Side-chain replacements in a minibinder for a Rhodobacterales recombinase

The target is a resolvase/invertase-type recombinase catalytic domain-containing protein from Rhodobacterales.

Target sequence: MSDEIRYAVIYARSATENPAGIQAQISECKDRADGSGLQVERIFQDIGSGVEGDRPGLQSMMDFLKSRQDQKMVVVTAGLSRIARCDDLSRKIRAEFANRNAVCWYVNAHIDQQNLID

Starting binder sequence: SEEMREKAREEAEEVKEELAKKGKDPAKYKFDIEPVRDEDGTEYWILGVRHGDNAMEMTVDQEDNLELFIKAVLSAQ

Structure prediction before any mutation:
Amino acid sequence: MSDEIRYAVIYARSATENPAGIQAQISECKDRADGSGLQVERIFQDIGSGVEGDRPGLQSMMDFLKSRQDQKMVVVTAGLSRIARCDDLSRKIRAEFANRNAVCWYVNAHIDQQNLID
Amino acid sequence: SEEMREKAREEAEEVKEELAKKGKDPAKYKFDIEPVRDEDGTEYWILGVRHGDNAMEMTVDQEDNLELFIKAVLSAQ
Repeated sequence: MSDEIRYAVIYARSATENPAGIQAQISECKDRADGSGLQVERIFQDIGSGVEGDRPGLQSMMDFLKSRQDQKMVVVTAGLSRIARCDDLSRKIRAEFANRNAVCWYVNAHIDQQNLID
Repeated sequence: SEEMREKAREEAEEVKEELAKKGKDPAKYKFDIEPVRDEDGTEYWILGVRHGDNAMEMTVDQEDNLELFIKAVLSAQ
């Protein structure tokens, strides 16, 4: 029957000031979302390590998702390491996505298989 | 819970069936099922699928998640 319109938000993060790297993440995520018919509503970003205490973009994203819990939202990001660098924080954040009725898509997941220092 | 783990397995099998219907080989996709808890202690079960450079996760047993998830997995080819 009719397809329901789905929405996406993009999250990007760089450990240091790297506007080109942030834009590359955003462009890749946007291209993938557009190719899947997802409408990107917001883009959130952070500059800082993937540890607690320096993630205002992530918090803004969580607030936005909470405000839209009546809709299916897809969080599009390059990899899980953009969200969190340690297992405990990762599990907490993934539970927050679940609480906010969001599906997660990691569009460049090979970066999580590398031994990266962010 | 064991009931939610079994539900997750059922939803994973549905993804595999839809992949096969579209001519994909489900054995080339890596599936993962994992519980997570929020700060209130609420338990969620997460179904993950990885293929190539893409990985996707959804919460099990929520309305319309499976349909969206299958579409996303198929479109990421």

All structures and binding effects here are computed rather than measured.

The first candidate puts arginine in place of the binder's Gln62, which is predicted to make the binder stickier toward the target. This loop glutamine only grazes the target, whereas arginine hydrogen bonds to target Asn101 and the backbone of target Ala98. Its longer reach probably brings its donor groups within range. This design becomes the current lead.

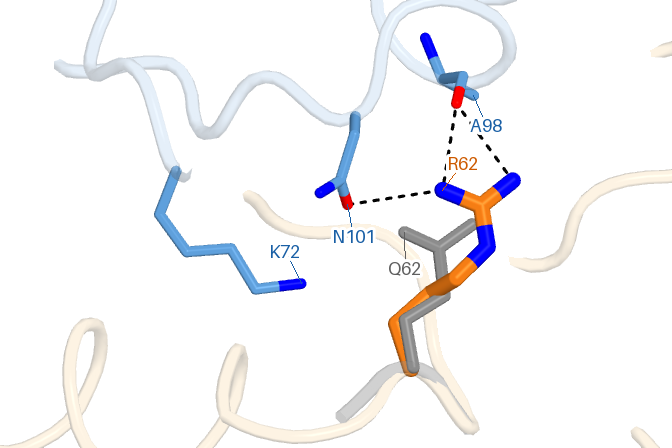
Arginine in place of Gln62 near target Lys72, Ala98 and Asn101, with the old side chain gray, the new one orange and target residues blue. Each close-up shows one of several predicted models, with close polar atoms joined by dashes; the description keeps to bonds found in a majority of the models.

Tyrosine in place of Arg50, with alanine in place of Glu63, is worth a look because it impairs predicted binding. Neither residue at position 50, on the second strand, has a steady target contact. On the second helix, binder positions 63 and 65 lose their hydrogen bonds to target Lys72, which may explain the decline. The current lead stays.

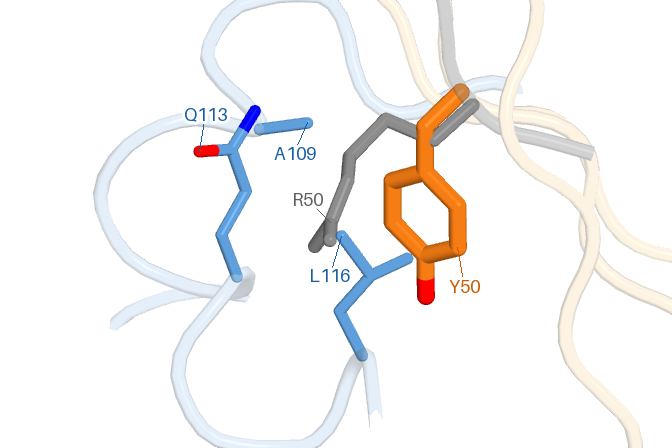
Tyrosine in place of Arg50, with target Ala109, Gln113 and Leu116.

The next candidate has isoleucine in place of Tyr44, lysine in place of Arg50, serine in place of Asp64 and threonine in place of Ser75. The set is expected to weaken the complex and is dropped. On the second strand, Ile44 rests against target Ala95 and Ala98 but cannot make tyrosine's hydrogen bond to target Asn99. Binder Thr75 stays against target Ser36, and positions 50 and 64 make little contact either way. No single replacement can be blamed.

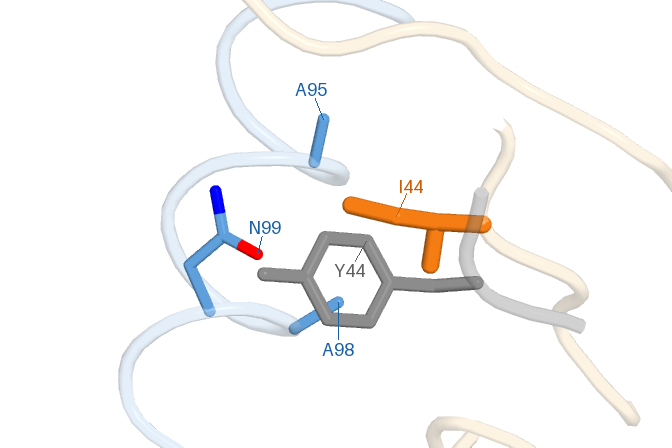
Isoleucine in place of Tyr44, with target Ala95, Ala98 and Asn99.

With leucine in place of Val36 and serine in place of Glu39, the binder is predicted to hold the target more firmly. On the first strand, valine meets only target Ala95, while leucine also reaches target Arg91 and Arg94. Arginine has a hydrocarbon stem, so a longer nonpolar side chain plausibly suits this patch. Binder Glu34 gains a salt bridge to target Arg91, and loop position 39 gives up only a glancing contact with target Lys92. Both replacements enter the current lead.

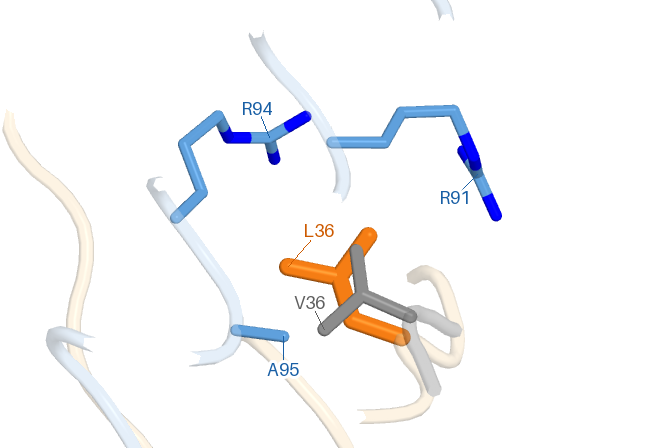
Leucine in place of Val36, with target Arg91, Arg94 and Ala95.

Glutamine in place of Tyr44, leucine in place of Met56, asparagine in place of Ser75 and tryptophan in place of Ala76 together render the modelled binder less sticky. Binder Gln44 keeps the hydrogen bond to target Asn99 but no longer packs against it, and binder Asn75 loses the hydrogen bond to target Ser36. Positions 56 and 76 still touch target Trp105, and Leu56 adds target Val103, apparently without making up the difference. None of these is kept.

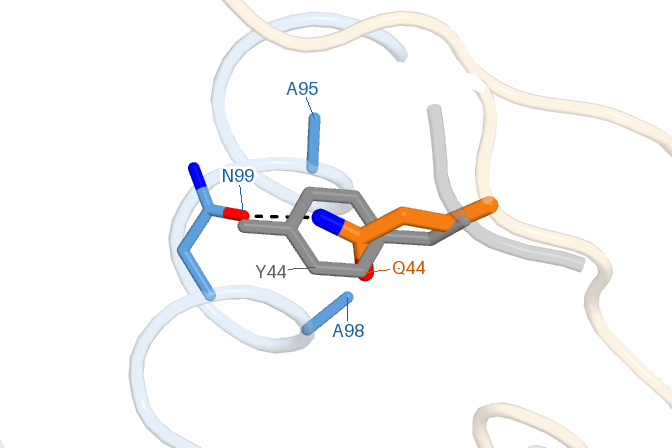
Glutamine in place of Tyr44, with target Ala95, Ala98 and Asn99.

Methionine in place of Glu57 deserves a look because it severely impairs predicted binding. This third-strand glutamate forms a salt bridge with target Arg94, pairs its backbone with target Cys104, and both packs against and hydrogen bonds to target Tyr106. With methionine, the binder cannot be placed reliably, so the new contacts are unknown. Losing the carboxylate is a likely cause, and glutamate stays.

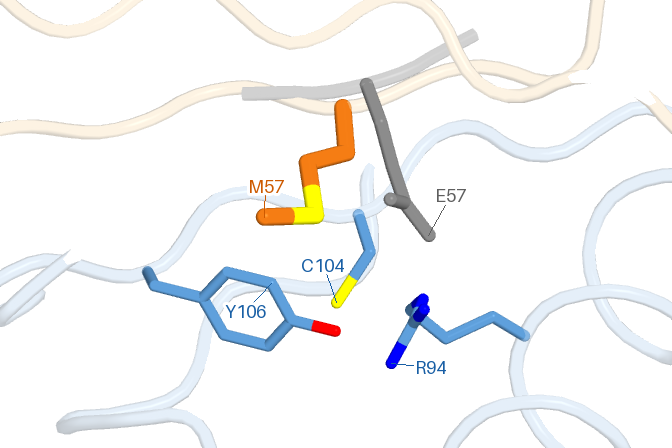
Methionine in place of Glu57, with target Arg94, Cys104 and Tyr106.

Note that aspartate in place of Ser75 is expected to leave the complex about as strong as before. This second-helix position trades its hydrogen bond to target Ser36 for a salt bridge with target Arg6, while binder Glu67 loses its own bridge to that arginine. One acid seems simply to displace another. The current lead keeps serine.

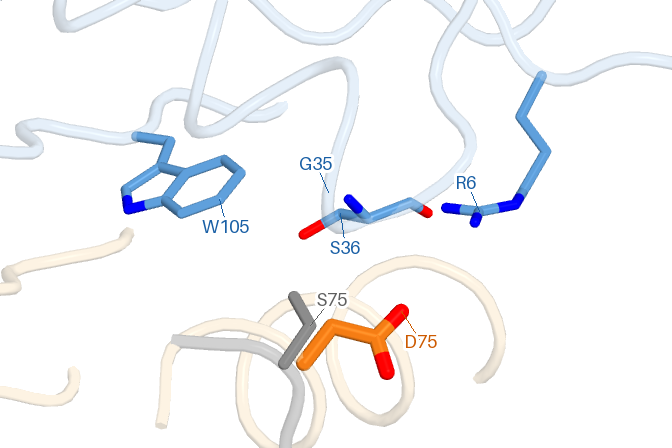
Aspartate in place of Ser75, with target Arg6, Gly35, Ser36 and Trp105.

With glutamine in place of Asn65, the binder is predicted to hold the target far less firmly. The asparagine, on the second helix, only brushes target Lys72, Asn101 and Val103, yet lengthening it by a methylene leaves no trustworthy arrangement of the complex. Those light contacts do not explain so large an effect. The replacement is dropped.

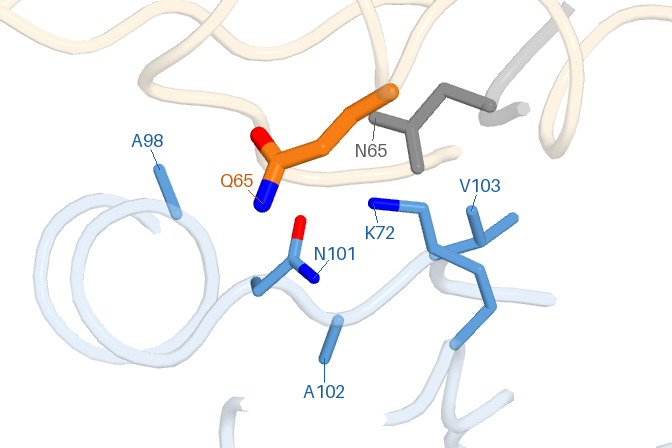
Glutamine in place of Asn65, overlaid on the earlier design's pose, with target Lys72, Ala98, Asn101, Ala102 and Val103.

In the next candidate, aspartate in place of Glu57 renders the binder less sticky in the prediction. Aspartate keeps the salt bridge to target Arg94 and the backbone pairing with target Cys104, but loses contact with target Tyr106. Charge alone therefore seems insufficient, and glutamate's extra length probably lets it serve the arginine and tyrosine together. The current lead stays.

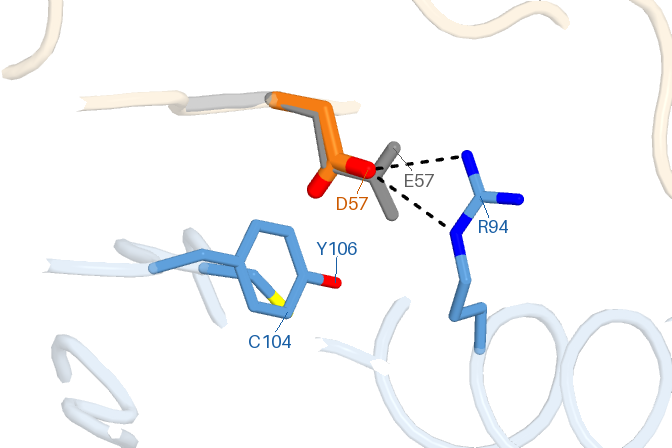
Aspartate in place of Glu57, with target Arg94, Cys104 and Tyr106.

A candidate with arginine in place of Glu2, tyrosine in place of Asp32, asparagine in place of Thr59 and leucine in place of Asn65 is worth a look because it improves predicted binding. On the first strand, where aspartate has no lasting contact, Tyr32 lies against target Ile111, Asn115 and Leu116, a largely nonpolar surface suited to a ring. Binder Leu65 turns a light touch into packing against target Lys72 and Val103.

On the third strand, Asn59 hydrogen bonds to the backbone of target Ala98, which threonine only grazes, while binder Arg62 loses that bond. Position 2, on the first helix, has no steady contact either way. Credit cannot be divided from this candidate alone, and all four replacements enter the current lead.

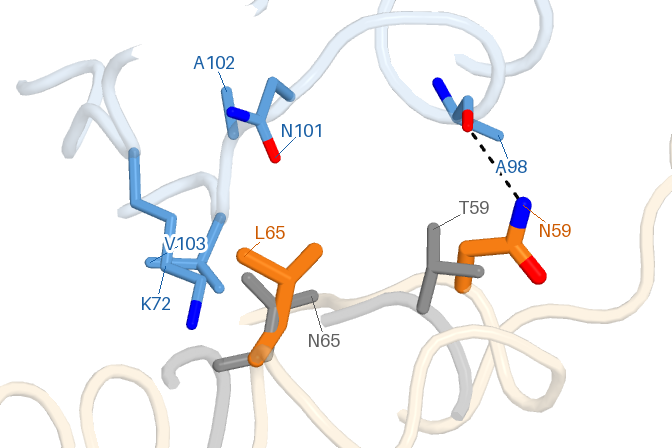
Leucine in place of Asn65 and asparagine in place of Thr59, with target Lys72, Ala98, Asn101, Ala102 and Val103.

Valine in place of Ile33, serine in place of Tyr44, alanine in place of Leu68 and arginine in place of Lys71 are together expected to weaken the complex. Binder Leu68 sits against target Arg6, Lys72, Val74 and Val103, a surface alanine hardly reaches. Binder Ser44 keeps only the hydrogen bond to target Asn99, Arg71 brings positive charge close to target Arg6, and Val33 preserves isoleucine's contacts. Lost packing and repulsion may both contribute, and the set is dropped.

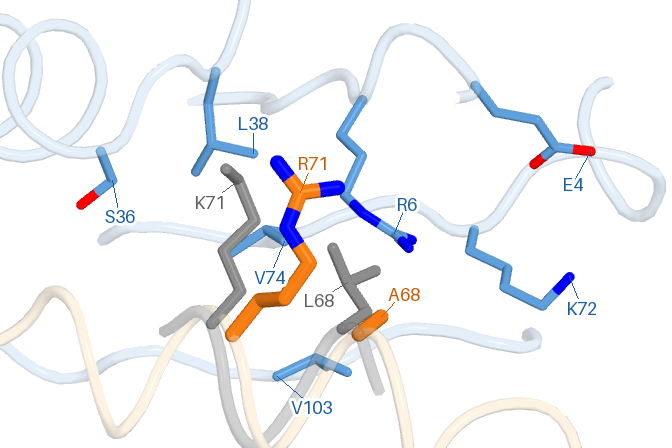
Alanine in place of Leu68 and arginine in place of Lys71, with target residues including Arg6, Ser36, Lys72, Val74 and Val103.

With arginine in place of Tyr32, the modelled binder holds the target much less firmly. The packing against target Ile111, Asn115 and Leu116 disappears, the binder shifts, and hydrogen bonds are lost elsewhere. This lone replacement suggests that tyrosine helps anchor the binder on a patch poorly suited to a flexible, charged side chain. Tyrosine stays.

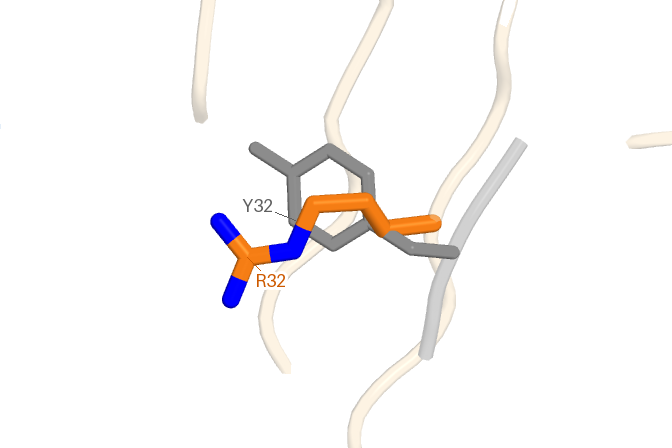
Arginine in place of Tyr32, with the old binder overlaid on the new pose and no target residue near enough to draw.

Tyrosine in place of Phe31 and glutamate in place of Ile33 leave the binder's predicted stickiness about the same. These first-strand positions still pair their backbones with target Ile117 and Asn115, respectively, and both still lean on that isoleucine. Backbone hydrogen bonds need no particular side chain, which may explain the tolerance. The current lead is unchanged.

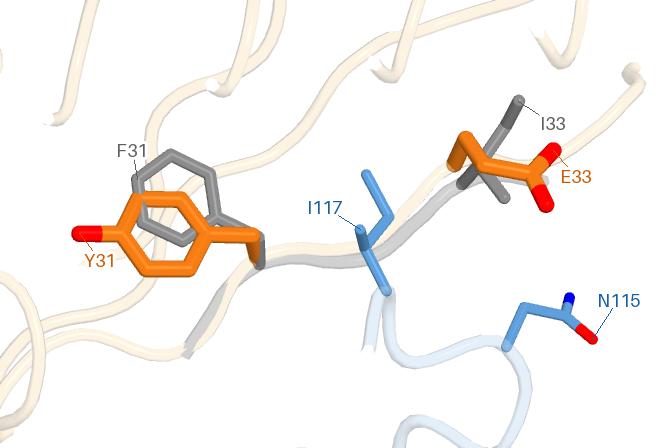
Tyrosine in place of Phe31 and glutamate in place of Ile33, with target Asn115 and Ile117.

Isoleucine in place of Leu36, with serine in place of Phe69, merits a look because it sharply impairs computed binding. Binder Ile36 meets the same target residues as leucine, and Ser69, on the second helix, still touches target Val103. Elsewhere, binder Asp53 loses a backbone bond to target Asn108, and binder Ser75 leaves target Trp105. These changes do not readily explain the size of the decline. Neither replacement is kept.

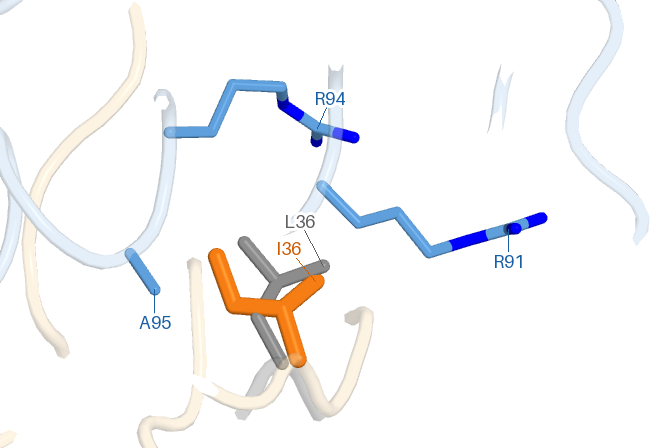
Isoleucine in place of Leu36, with target Arg91, Arg94 and Ala95.

Note that isoleucine in place of Tyr44, now alone, is expected to leave the strength of the complex essentially unchanged. Isoleucine packs against target Ala95 and Asn99 but gives up target Ala98 and the hydrogen bond to the asparagine. Binder Asp38 bonds to that asparagine instead, perhaps compensating. Tyrosine appears replaceable, though it remains in the current lead.

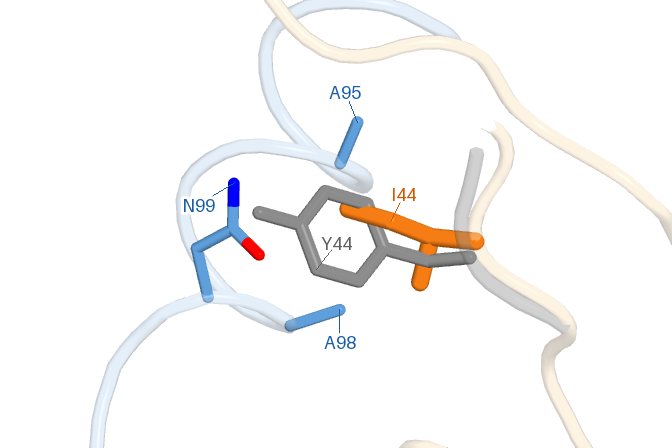
Isoleucine in place of Tyr44, with target Ala95, Ala98 and Asn99.

With threonine in place of Glu34, tyrosine in place of Leu36, histidine in place of Arg50 and asparagine in place of Arg62, the binder is predicted to hold the target far less firmly. Binder position 34 loses its salt bridge to target Arg94, Tyr36 touches only target Arg91, and position 62 lets go of target Asn101. The binder shifts, and new packing by His50 against target Ala109, His110 and Ile111 apparently cannot offset the losses. The current lead stays.

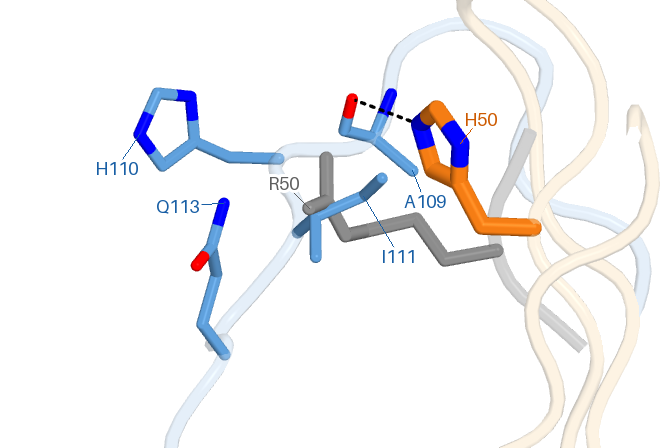
Histidine in place of Arg50, with target Ala109, His110, Ile111 and Gln113.

Aspartate in place of Thr42, isoleucine in place of Tyr44, lysine in place of Arg50 and isoleucine in place of Ala55 render the modelled binder about as sticky as before. On the third strand, Ile55 keeps its backbone pairing with target Tyr106 and adds packing against target Ile83, Ala109 and Ile111. Binder Lys50 also meets target Ile111, but Ile44 only skims the target, and position 42 still has no steady contact. Gains and losses may cancel, and the set is not carried forward.

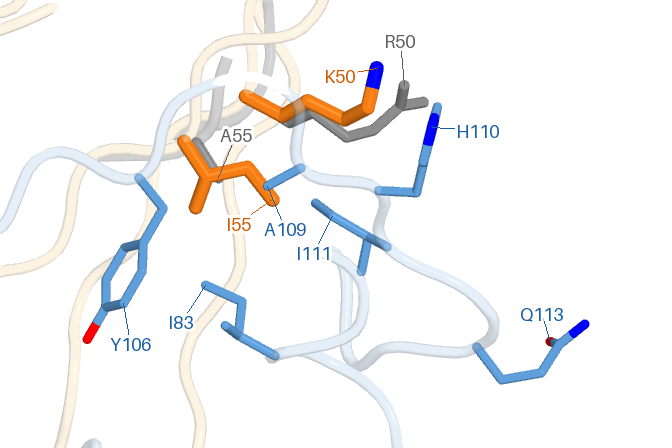
Isoleucine in place of Ala55 and lysine in place of Arg50, with target residues including Ile83, Tyr106, Ala109 and Ile111.

Glutamate in place of Leu36 is worth a look because it greatly impairs predicted binding. An acid might seem a natural partner for target Arg91 and Arg94, but it forms no salt bridge. It keeps the packing against target Arg91 while losing target Arg94 and Ala95, which suggests that this spot rewards nonpolar contact despite the nearby charges. Leucine stays.

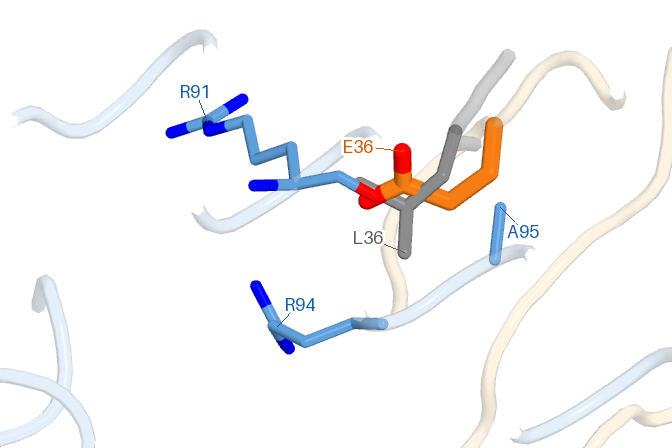
Glutamate in place of Leu36, with target Arg91, Arg94 and Ala95.

The best design overall is the current lead, which differs from the start by Arg2, Tyr32, Leu36, Ser39, Asn59, Arg62 and Leu65. Its predicted binding is far better than the starting design's, and its interface is modelled with confidence.

Final binder sequence: SREMREKAREEAEEVKEELAKKGKDPAKYKFYIEPLRDSDGTEYWILGVRHGDNAMEMNVDREDLLELFIKAVLSAQ

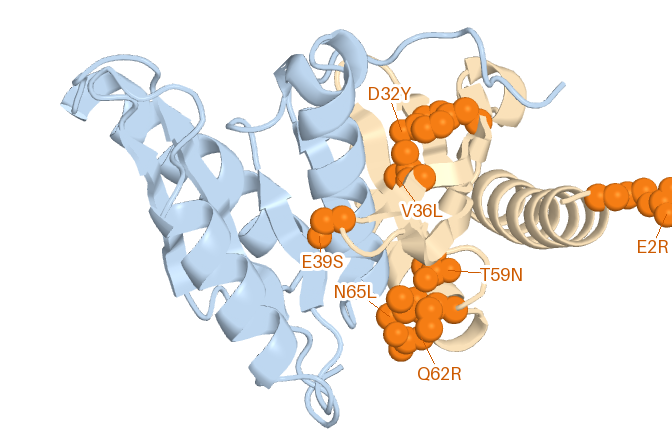
The whole final complex, with the target pale blue, the binder pale orange and side chains that differ from the start as orange spheres.

Against this target, the predictions favor backbone pairing supported by well-fitted side chains. Binder positions 31 and 33 pair with target Ile117 and Asn115, while positions 53, 55 and 57 pair along the target's stretch from Cys104 to Ala109. The clearest side-chain preferences are tyrosine at 32 for target Ile111 and Leu116, leucine at 36 for target Arg91, Arg94 and Ala95, glutamate at 57 for target Arg94 and Tyr106, and arginine at 62 to reach target Asn101. Leucines at 65 and 68 near target Val103, asparagine at 59 and glutamate at 34 also look useful, though that evidence comes from combined replacements.

The predictions tolerate isoleucine at binder position 44, aspartate at 75, and tyrosine at 31 together with glutamate at 33. They disfavor arginine at 32, glutamate at 36, methionine or the shorter aspartate at 57, and glutamine at 65. Around positions 32 and 36 especially, they favor keeping snug, largely nonpolar packing over adding a charge.